# A nanobody against bacterial initiation factor IF-1

The target was translation initiation factor IF-1, a small bacterial protein that helps the ribosome begin protein synthesis. The binding site lay mostly on its beta strands, extending to nearby loops and a helix.

Target sequence: MSRDDLIQLDGTVVEVLTDGNFKVETDTGQALLARLAGKLRKFRIRVILGDRVTVGVSPYDPSHGLILHRHREDNRGPAGPPPRRGNRR

Starting nanobody: EVQLVESGGGLVQPGGSLRLSCVGSGRAFDEAWVGWYRQAPGQEPEFLARITSGGDAIYADSVKGRFTISRDLAKSTVYLQMDYLKPEDTAVYYCNALNPDTFKDAWGQGTQVTVSS

The two are predicted to dock like this:
Amino acid sequence: MSRDDLIQLDGTVVEVLTDGNFKVETDTGQALLARLAGKLRKFRIRVILGDRVTVGVSPYDPSHGLILHRHREDNRGPAGPPPRRGNRR
Amino acid sequence: EVQLVESGGGLVQPGGSLRLSCVGSGRAFDEAWVGWYRQAPGQEPEFLARITSGGDAIYADSVKGRFTISRDLAKSTVYLQMDYLKPEDTAVYYCNALNPDTFKDAWGQGTQVTVSS
Repeated sequence: MSRDDLIQLDGTVVEVLTDGNFKVETDTGQALLARLAGKLRKFRIRVILGDRVTVGVSPYDPSHGLILHRHREDNRGPAGPPPRRGNRR
Repeated sequence: EVQLVESGGGLVQPGGSLRLSCVGSGRAFDEAWVGWYRQAPGQEPEFLARITSGGDAIYADSVKGRFTISRDLAKSTVYLQMDYLKPEDTAVYYCNALNPDTFKDAWGQGTQVTVSS
């Protein structure tokens, strides 16, 4: 199956499994087994519990999927950008 | 190319149990994610459960708590233990071996489960 045939759903990683696999809960409430797409594995993209992801699923069998993208969280936490590294140490 | 055969179906009274087996061969089966589906006459196929090669499992809500999927890699076999069977569980049950990277899959021929009321 080509990636052009998959529908894309957003979801959250709810469990990290063995062998680099994951349980993802889609925003529609469906749980599925997902594997990191080969591109993400090639670039060593780390996916952890709680990450927001886009999964590709078959429109005919959404029980499993491929993690296509890890979303970057917009970080507005306790600190702004890291302090600059300067000659002051 | 992956070959697999289901067995263990039959006639059972409501409240009874059955264990289905899916036997495959070769590395393609042992590395596959193996799932169980069922189809009753006049209905669309229904996903039930899937197990990874590492033993992790997911279940459809309709069978969670009653069905248990398990795997014995030494025997290249995946099992579906079905407890507390109901007449609505009557269907042909199919095993599916999925390559999780390519989404190519293979199906068995099915085994009939009949739960008589």

Numbering runs sequentially along each chain and follows no antibody scheme. Nothing was measured in a laboratory: all structures and outcomes were computed by a structure prediction model. Each variant was made from the best design so far and compared with it.

## CDR2 beside target L33

The first substitution was T52M. The nanobody's T52, in CDR2, rested against target L33. The predicted grip on the target loosened greatly, and the model could not place the variant with confidence. Methionine is a reasonable partner for leucine in general, but this position may depend on threonine's compact, partly polar side chain. T52 was kept.

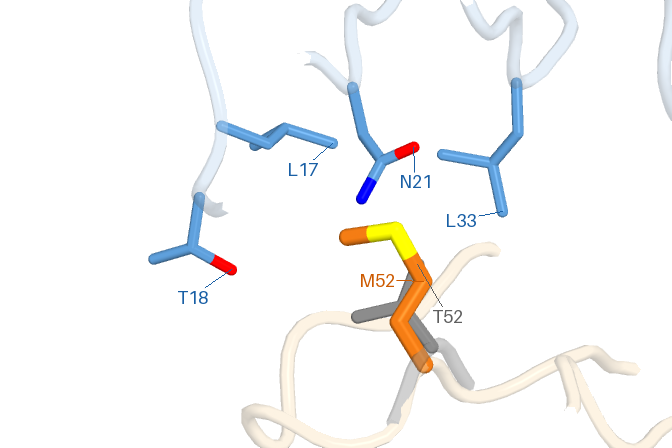
T52M near target L17, T18, N21 and L33, with the old side chain gray, the new one orange and target residues blue. These views use one predicted model apiece and draw its polar contacts as dashes; a bond that most other predictions lack is treated as absent in the text.

T52V altered the same contact with target L33, exchanging threonine's hydroxyl for a methyl group. For T52V, predicted binding was much lower, with no reliable arrangement of the complex. Since valine nearly matches threonine in shape, the hydroxyl probably mattered, although it made no hydrogen bond to the target in the starting structure.

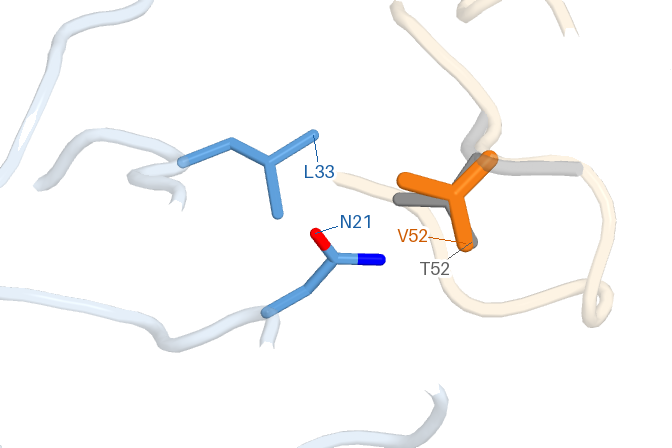
T52V beside target N21 and L33.

## CDR3 along target H64, R35 and R41

L98I changed a CDR3 leucine that lay against target H64. With this substitution, the target was expected to be held far more weakly, and the binding mode became uncertain. Isoleucine is equally large and similarly hydrophobic but branches closer to the backbone, which suggested that leucine's particular shape was important.

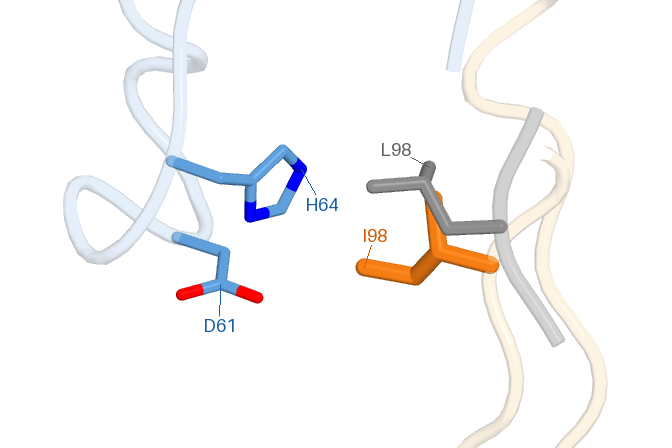
L98I with target D61 and H64.

P100G removed the ring of a CDR3 proline that touched target R35. According to the model, it likely diminished binding severely, and no dependable complex emerged. Proline restricts the backbone, whereas glycine frees it, so the loop may have lost the conformation that presented its side chains to the target.

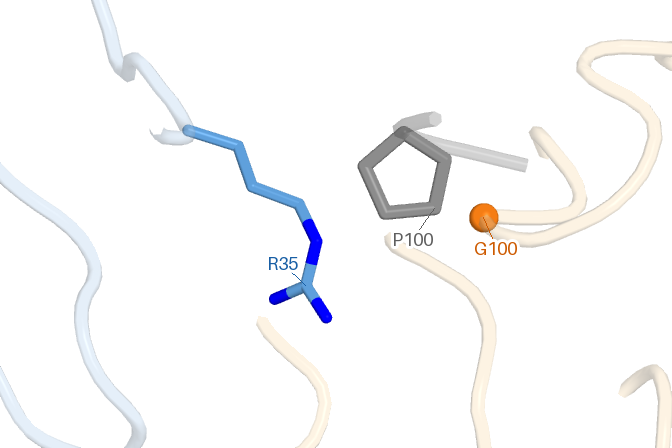
P100G, laid onto the earlier design's pose, near target R35.

Next came D101N. The nanobody's D101 lay against target R35 and formed salt bridges with R35 and R41. Modelled with the target, the variant seemed a much weaker binder, without a well-defined position. Asparagine preserves aspartate's size but lacks its negative charge, so lost attraction to the arginines was the likely cause.

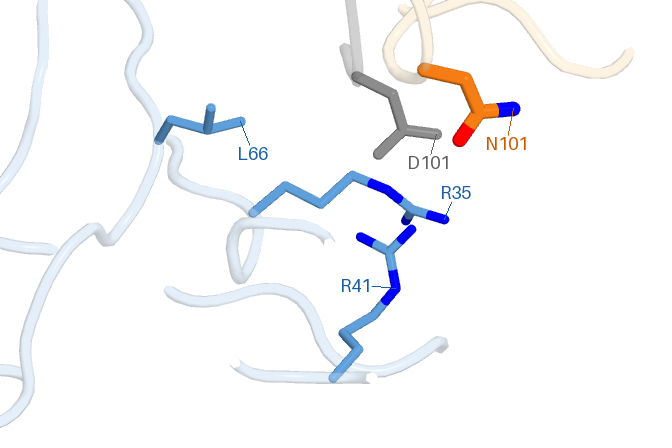
D101N, overlaid on the earlier design's pose, with target R35, R41 and L66.

## CDR2 and CDR3 across the target's strands

R50L replaced an arginine at the start of CDR2 that leaned on target L33. The computed grip loosened sharply, and the model found no convincing way to dock the variant. A hydrophobic neighbour had evidently not made this a purely hydrophobic position: arginine's reach, its charged tip or both may have been needed.

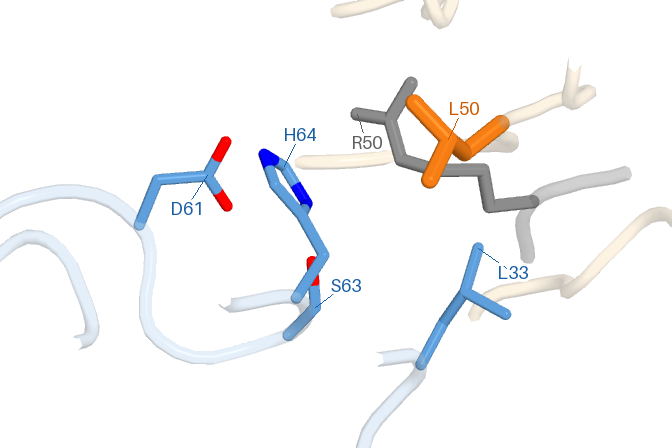
R50L among target L33, D61, S63 and H64.

G54K added a long, positive side chain in CDR2, where glycine had only grazed target T18 and D19. For G54K, modelled binding was far lower and the placement unreliable. A lysine near an aspartate might look attractive, but glycine permits backbone angles that other residues resist, and the turn may have required that freedom or lacked room.

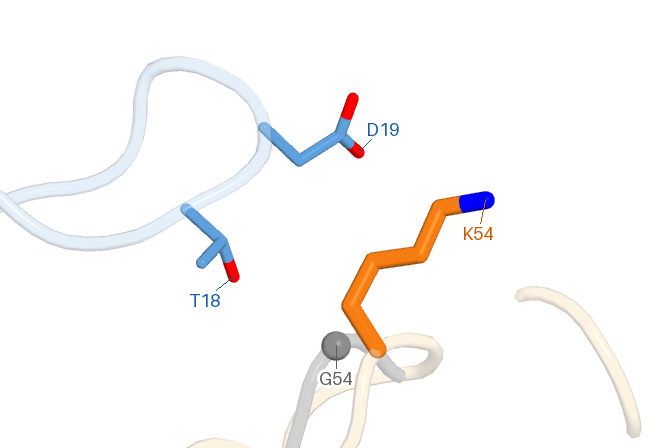
G54K next to target T18 and D19.

L98V shortened the CDR3 leucine that contacted target H64. The prediction was that the target would be held much more weakly, and no trustworthy complex was obtained. Like isoleucine, valine branches at the beta carbon, again suggesting that hydrophobic character could not substitute for leucine's geometry.

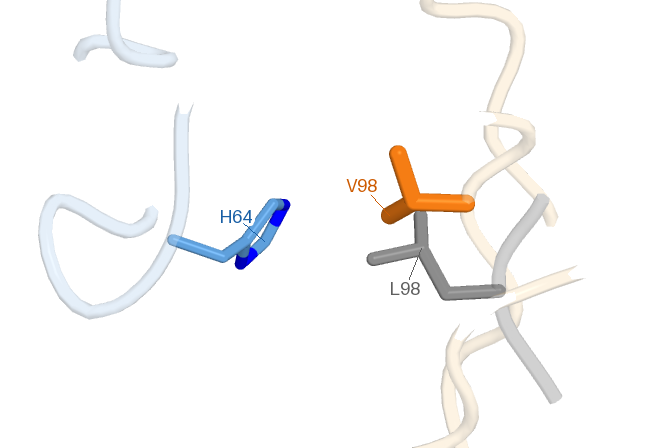
L98V beside target H64.

R50Y put an aromatic ring where the nanobody's arginine met target L33. By the model's account, it likely reduced binding by a wide margin, leaving the variant's orientation unresolved. Tyrosine is large and can form hydrogen bonds, but its rigid, neutral ring was presumably a poor replacement for a flexible, charged chain.

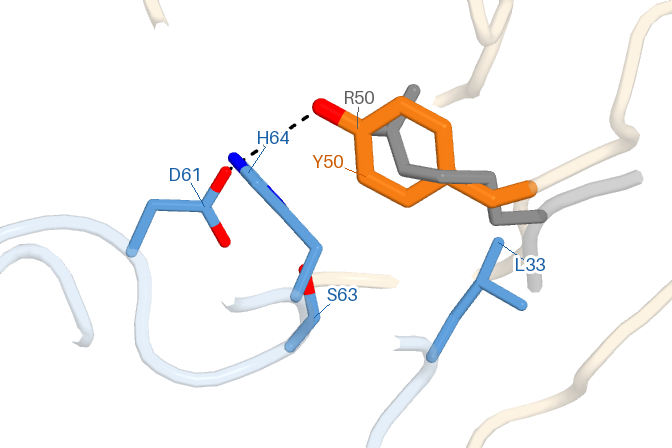
R50Y with target L33, D61, S63 and H64.

I58M changed a residue at the end of CDR2 that lay across target A31, L32 and L33. In the modelled complex, the variant appeared to be a stronger binder. Methionine touched the same target residues, while the nanobody's R50 gained a hydrogen bond to target S63. An unbranched, flexible side chain may have settled more easily on this strand and let the nearby arginine adjust. I58M was carried forward in the best design so far.

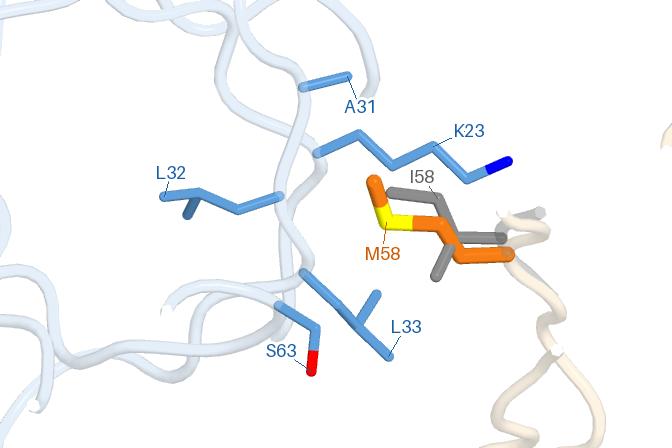
I58M against target K23, A31, L32, L33 and S63.

## CDR3 from target R35 to L66

P100L offered a larger hydrophobic side chain in place of the proline touching target R35. The predicted hold on the target slackened markedly, and the model settled on no credible arrangement. Neither removing the side chain nor enlarging it had replaced proline, consistent with a role for its ring in shaping CDR3.

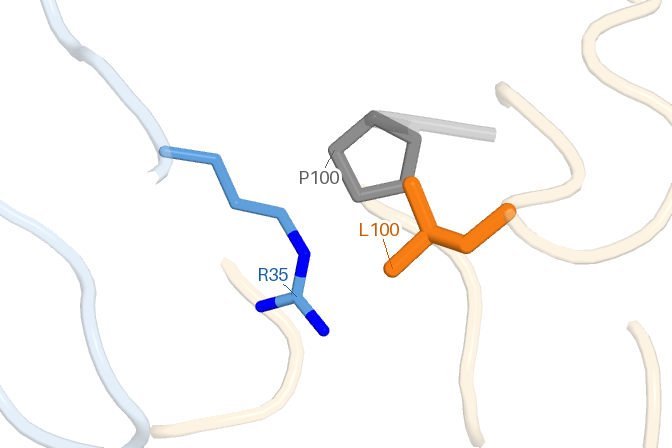
P100L, superimposed on the earlier design's pose, near target R35.

F103Q exchanged an aromatic CDR3 residue for a polar one. The phenylalanine had contacted target L6, H64, G65 and L66. For F103Q, computed binding was higher. Glutamine formed hydrogen bonds to H64 and the backbone of G65, and lay against G65 and L66. The L6 contact disappeared, as did the packing of nanobody W33 on target H64 and of nanobody D101 on target R35, although the salt bridges remained. Satisfying polar groups on this strand apparently outweighed those losses. F103Q joined I58M in the best design so far.

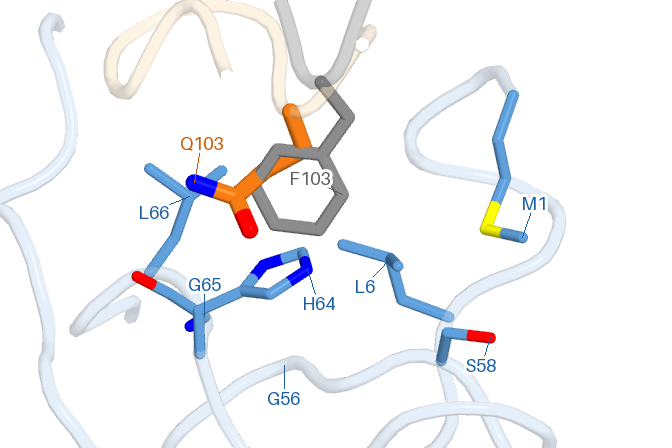
F103Q with nearby target residues including L6, H64, G65 and L66.

L98H placed a histidine where the nanobody's leucine met target H64. If it were adopted, the model indicated, the target would be held far less tightly, and the complex could not be predicted with confidence. Histidines can stack or share a hydrogen bond, but a flat, polar ring probably could not reproduce leucine's fit.

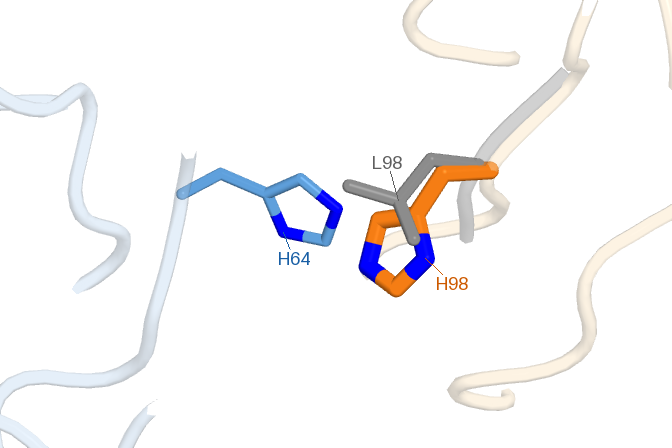
L98H facing target H64.

P100T introduced a small polar residue at the CDR3 proline next to target R35. The calculation suggested a steep fall in binding. Threonine still touched R35, and nanobody W33 regained its contact with target H64, but nanobody Q103 lost both its packing on target G65 and its hydrogen bond to that residue's backbone. This disturbance further along the loop supported the idea that proline positioned its neighbours.

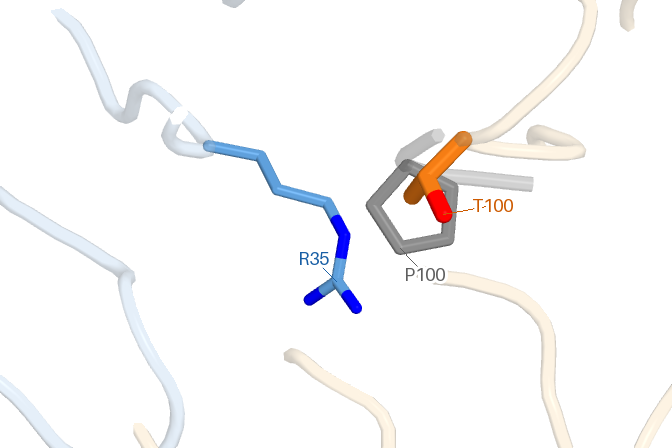
P100T beside target R35.

## The loops around target L33, H64 and the arginines

R50S shortened the nanobody arginine, which by then both touched target L33 and hydrogen-bonded to target S63. Modelled in complex, this variant looked a far weaker binder. Serine gave up those contacts, instead touching and hydrogen-bonding to target H64. Nanobody W33 and F47 also met H64, while Q103 lost its hydrogen bonds to H64 and the G65 backbone. The histidine may have shifted toward the space that arginine vacated, so the new contacts came at the expense of existing ones.

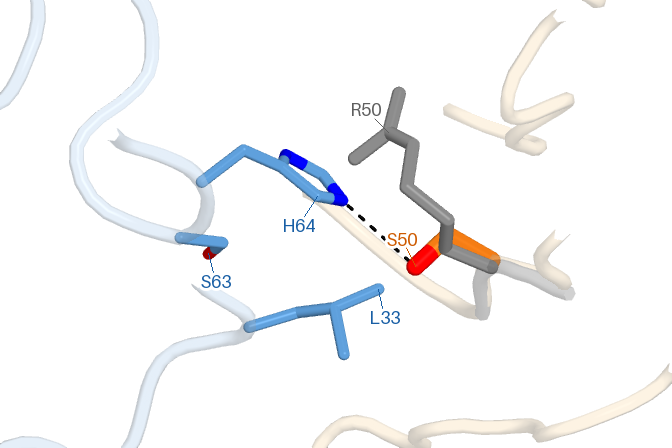
R50S with target L33, S63 and H64.

Q103W put a large aromatic ring in place of the CDR3 glutamine, which had hydrogen-bonded to target H64 and G65 and lain against G65 and L66. The modelled grip loosened greatly. Tryptophan spread over target R3, L6, V57, S58, H64, G65 and L66, and nanobody D101 again packed against target R35, but glutamine's hydrogen bonds were gone. As the comparison with phenylalanine had suggested, well-placed polar bonds seemed more valuable here than broad coverage. Q103 stayed.

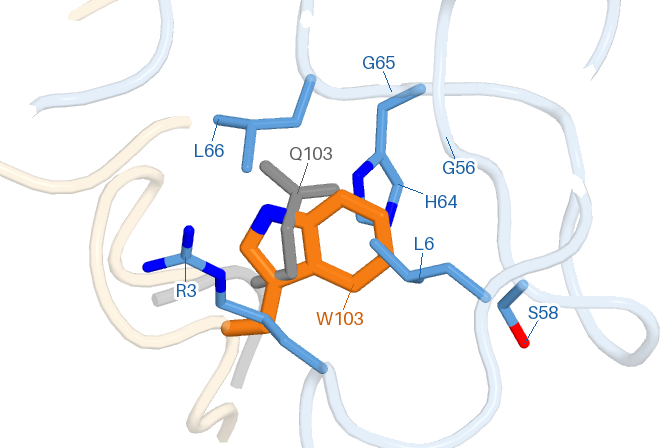
Q103W among target R3, L6, S58, H64, G65 and L66.

T52Y enlarged the CDR2 threonine resting on target L33. For T52Y, expected binding was much lower, and the model gave no secure placement. Tyrosine carries a hydroxyl, but at the far end of a bulky ring. Taken with methionine and valine, it suggested a need for a small side chain with its hydroxyl near the backbone.

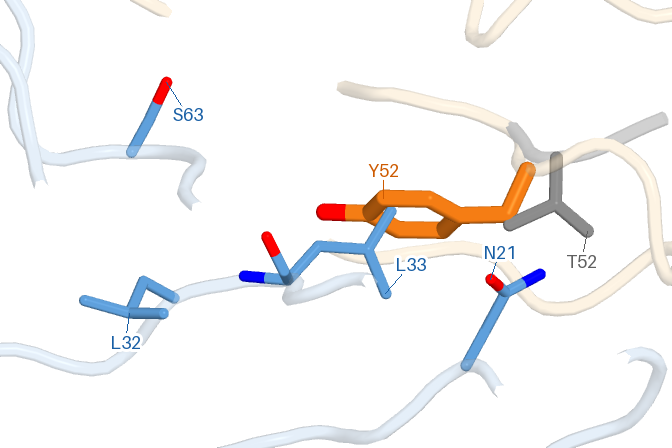
T52Y, laid onto the earlier design's pose, near target N21, L32, L33 and S63.

D101Q replaced the CDR3 aspartate that formed salt bridges with target R35 and R41. With glutamine there, the target was predicted to be held far more weakly. The new side chain only brushed the arginines. Neutral amides of different lengths had now both fallen short, pointing to negative charge as the important property, and D101 was retained.

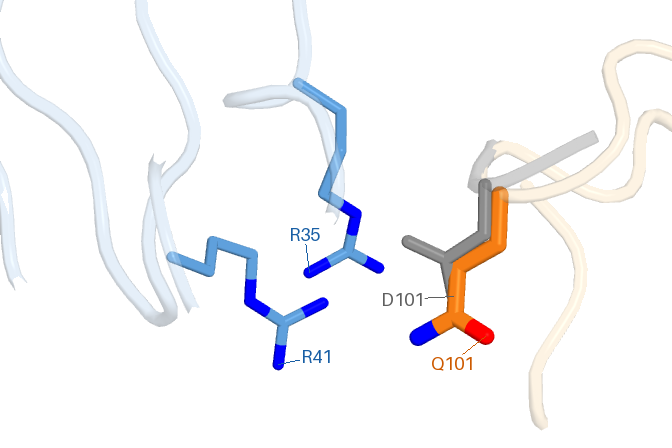
D101Q with target R35 and R41.

## The whole interface

The best design overall carried I58M/F103Q. It was predicted to bind far better than the starting nanobody, and its interface was modelled with confidence. In this complex, M58 contacted target K23, L32, L33 and S63, having moved away from A31.

Final nanobody: EVQLVESGGGLVQPGGSLRLSCVGSGRAFDEAWVGWYRQAPGQEPEFLARITSGGDAMYADSVKGRFTISRDLAKSTVYLQMDYLKPEDTAVYYCNALNPDTQKDAWGQGTQVTVSS

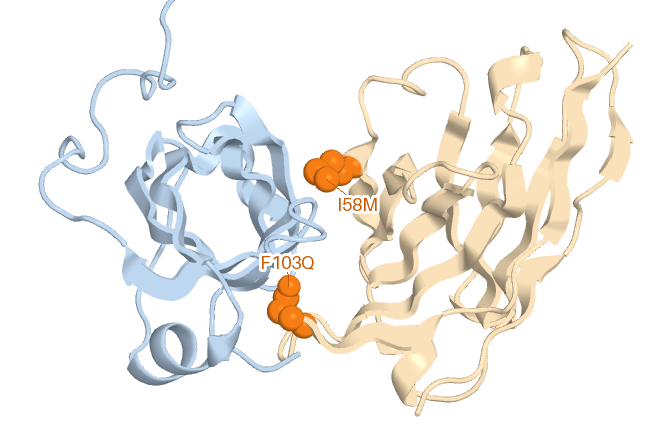
The whole final complex, with the target pale blue, the nanobody pale orange and the I58M/F103Q side chains as orange spheres.

## What the target wants from a binder

Around target L33, the predictions favored a flexible hydrophobic methionine at nanobody position 58, a small hydroxyl-bearing threonine at 52 and a long, positive arginine at 50 reaching target S63. Along target H64 to L66, they favored leucine at 98 and a glutamine at 103 able to form hydrogen bonds. Target R35 and R41 were best met by a negative charge at 101, with proline at 100 probably holding the loop in shape.

Other nanobody residues contributed contacts but were never varied, so their preferences remained unknown. W33 lay on target N21 and L33 to R35, and framework F47 on target S63. Hydrogen bonds linked framework Y37 to target D61, D56 to target T18, and the A57 backbone to target K23.

The predictions argued against neutralizing D101, replacing P100, putting lysine at G54 or returning to an aromatic ring at 103. They also warned against assuming that similar residues were interchangeable at 52 and 98. On this surface, they favored precise shape and well-placed polar groups over added bulk.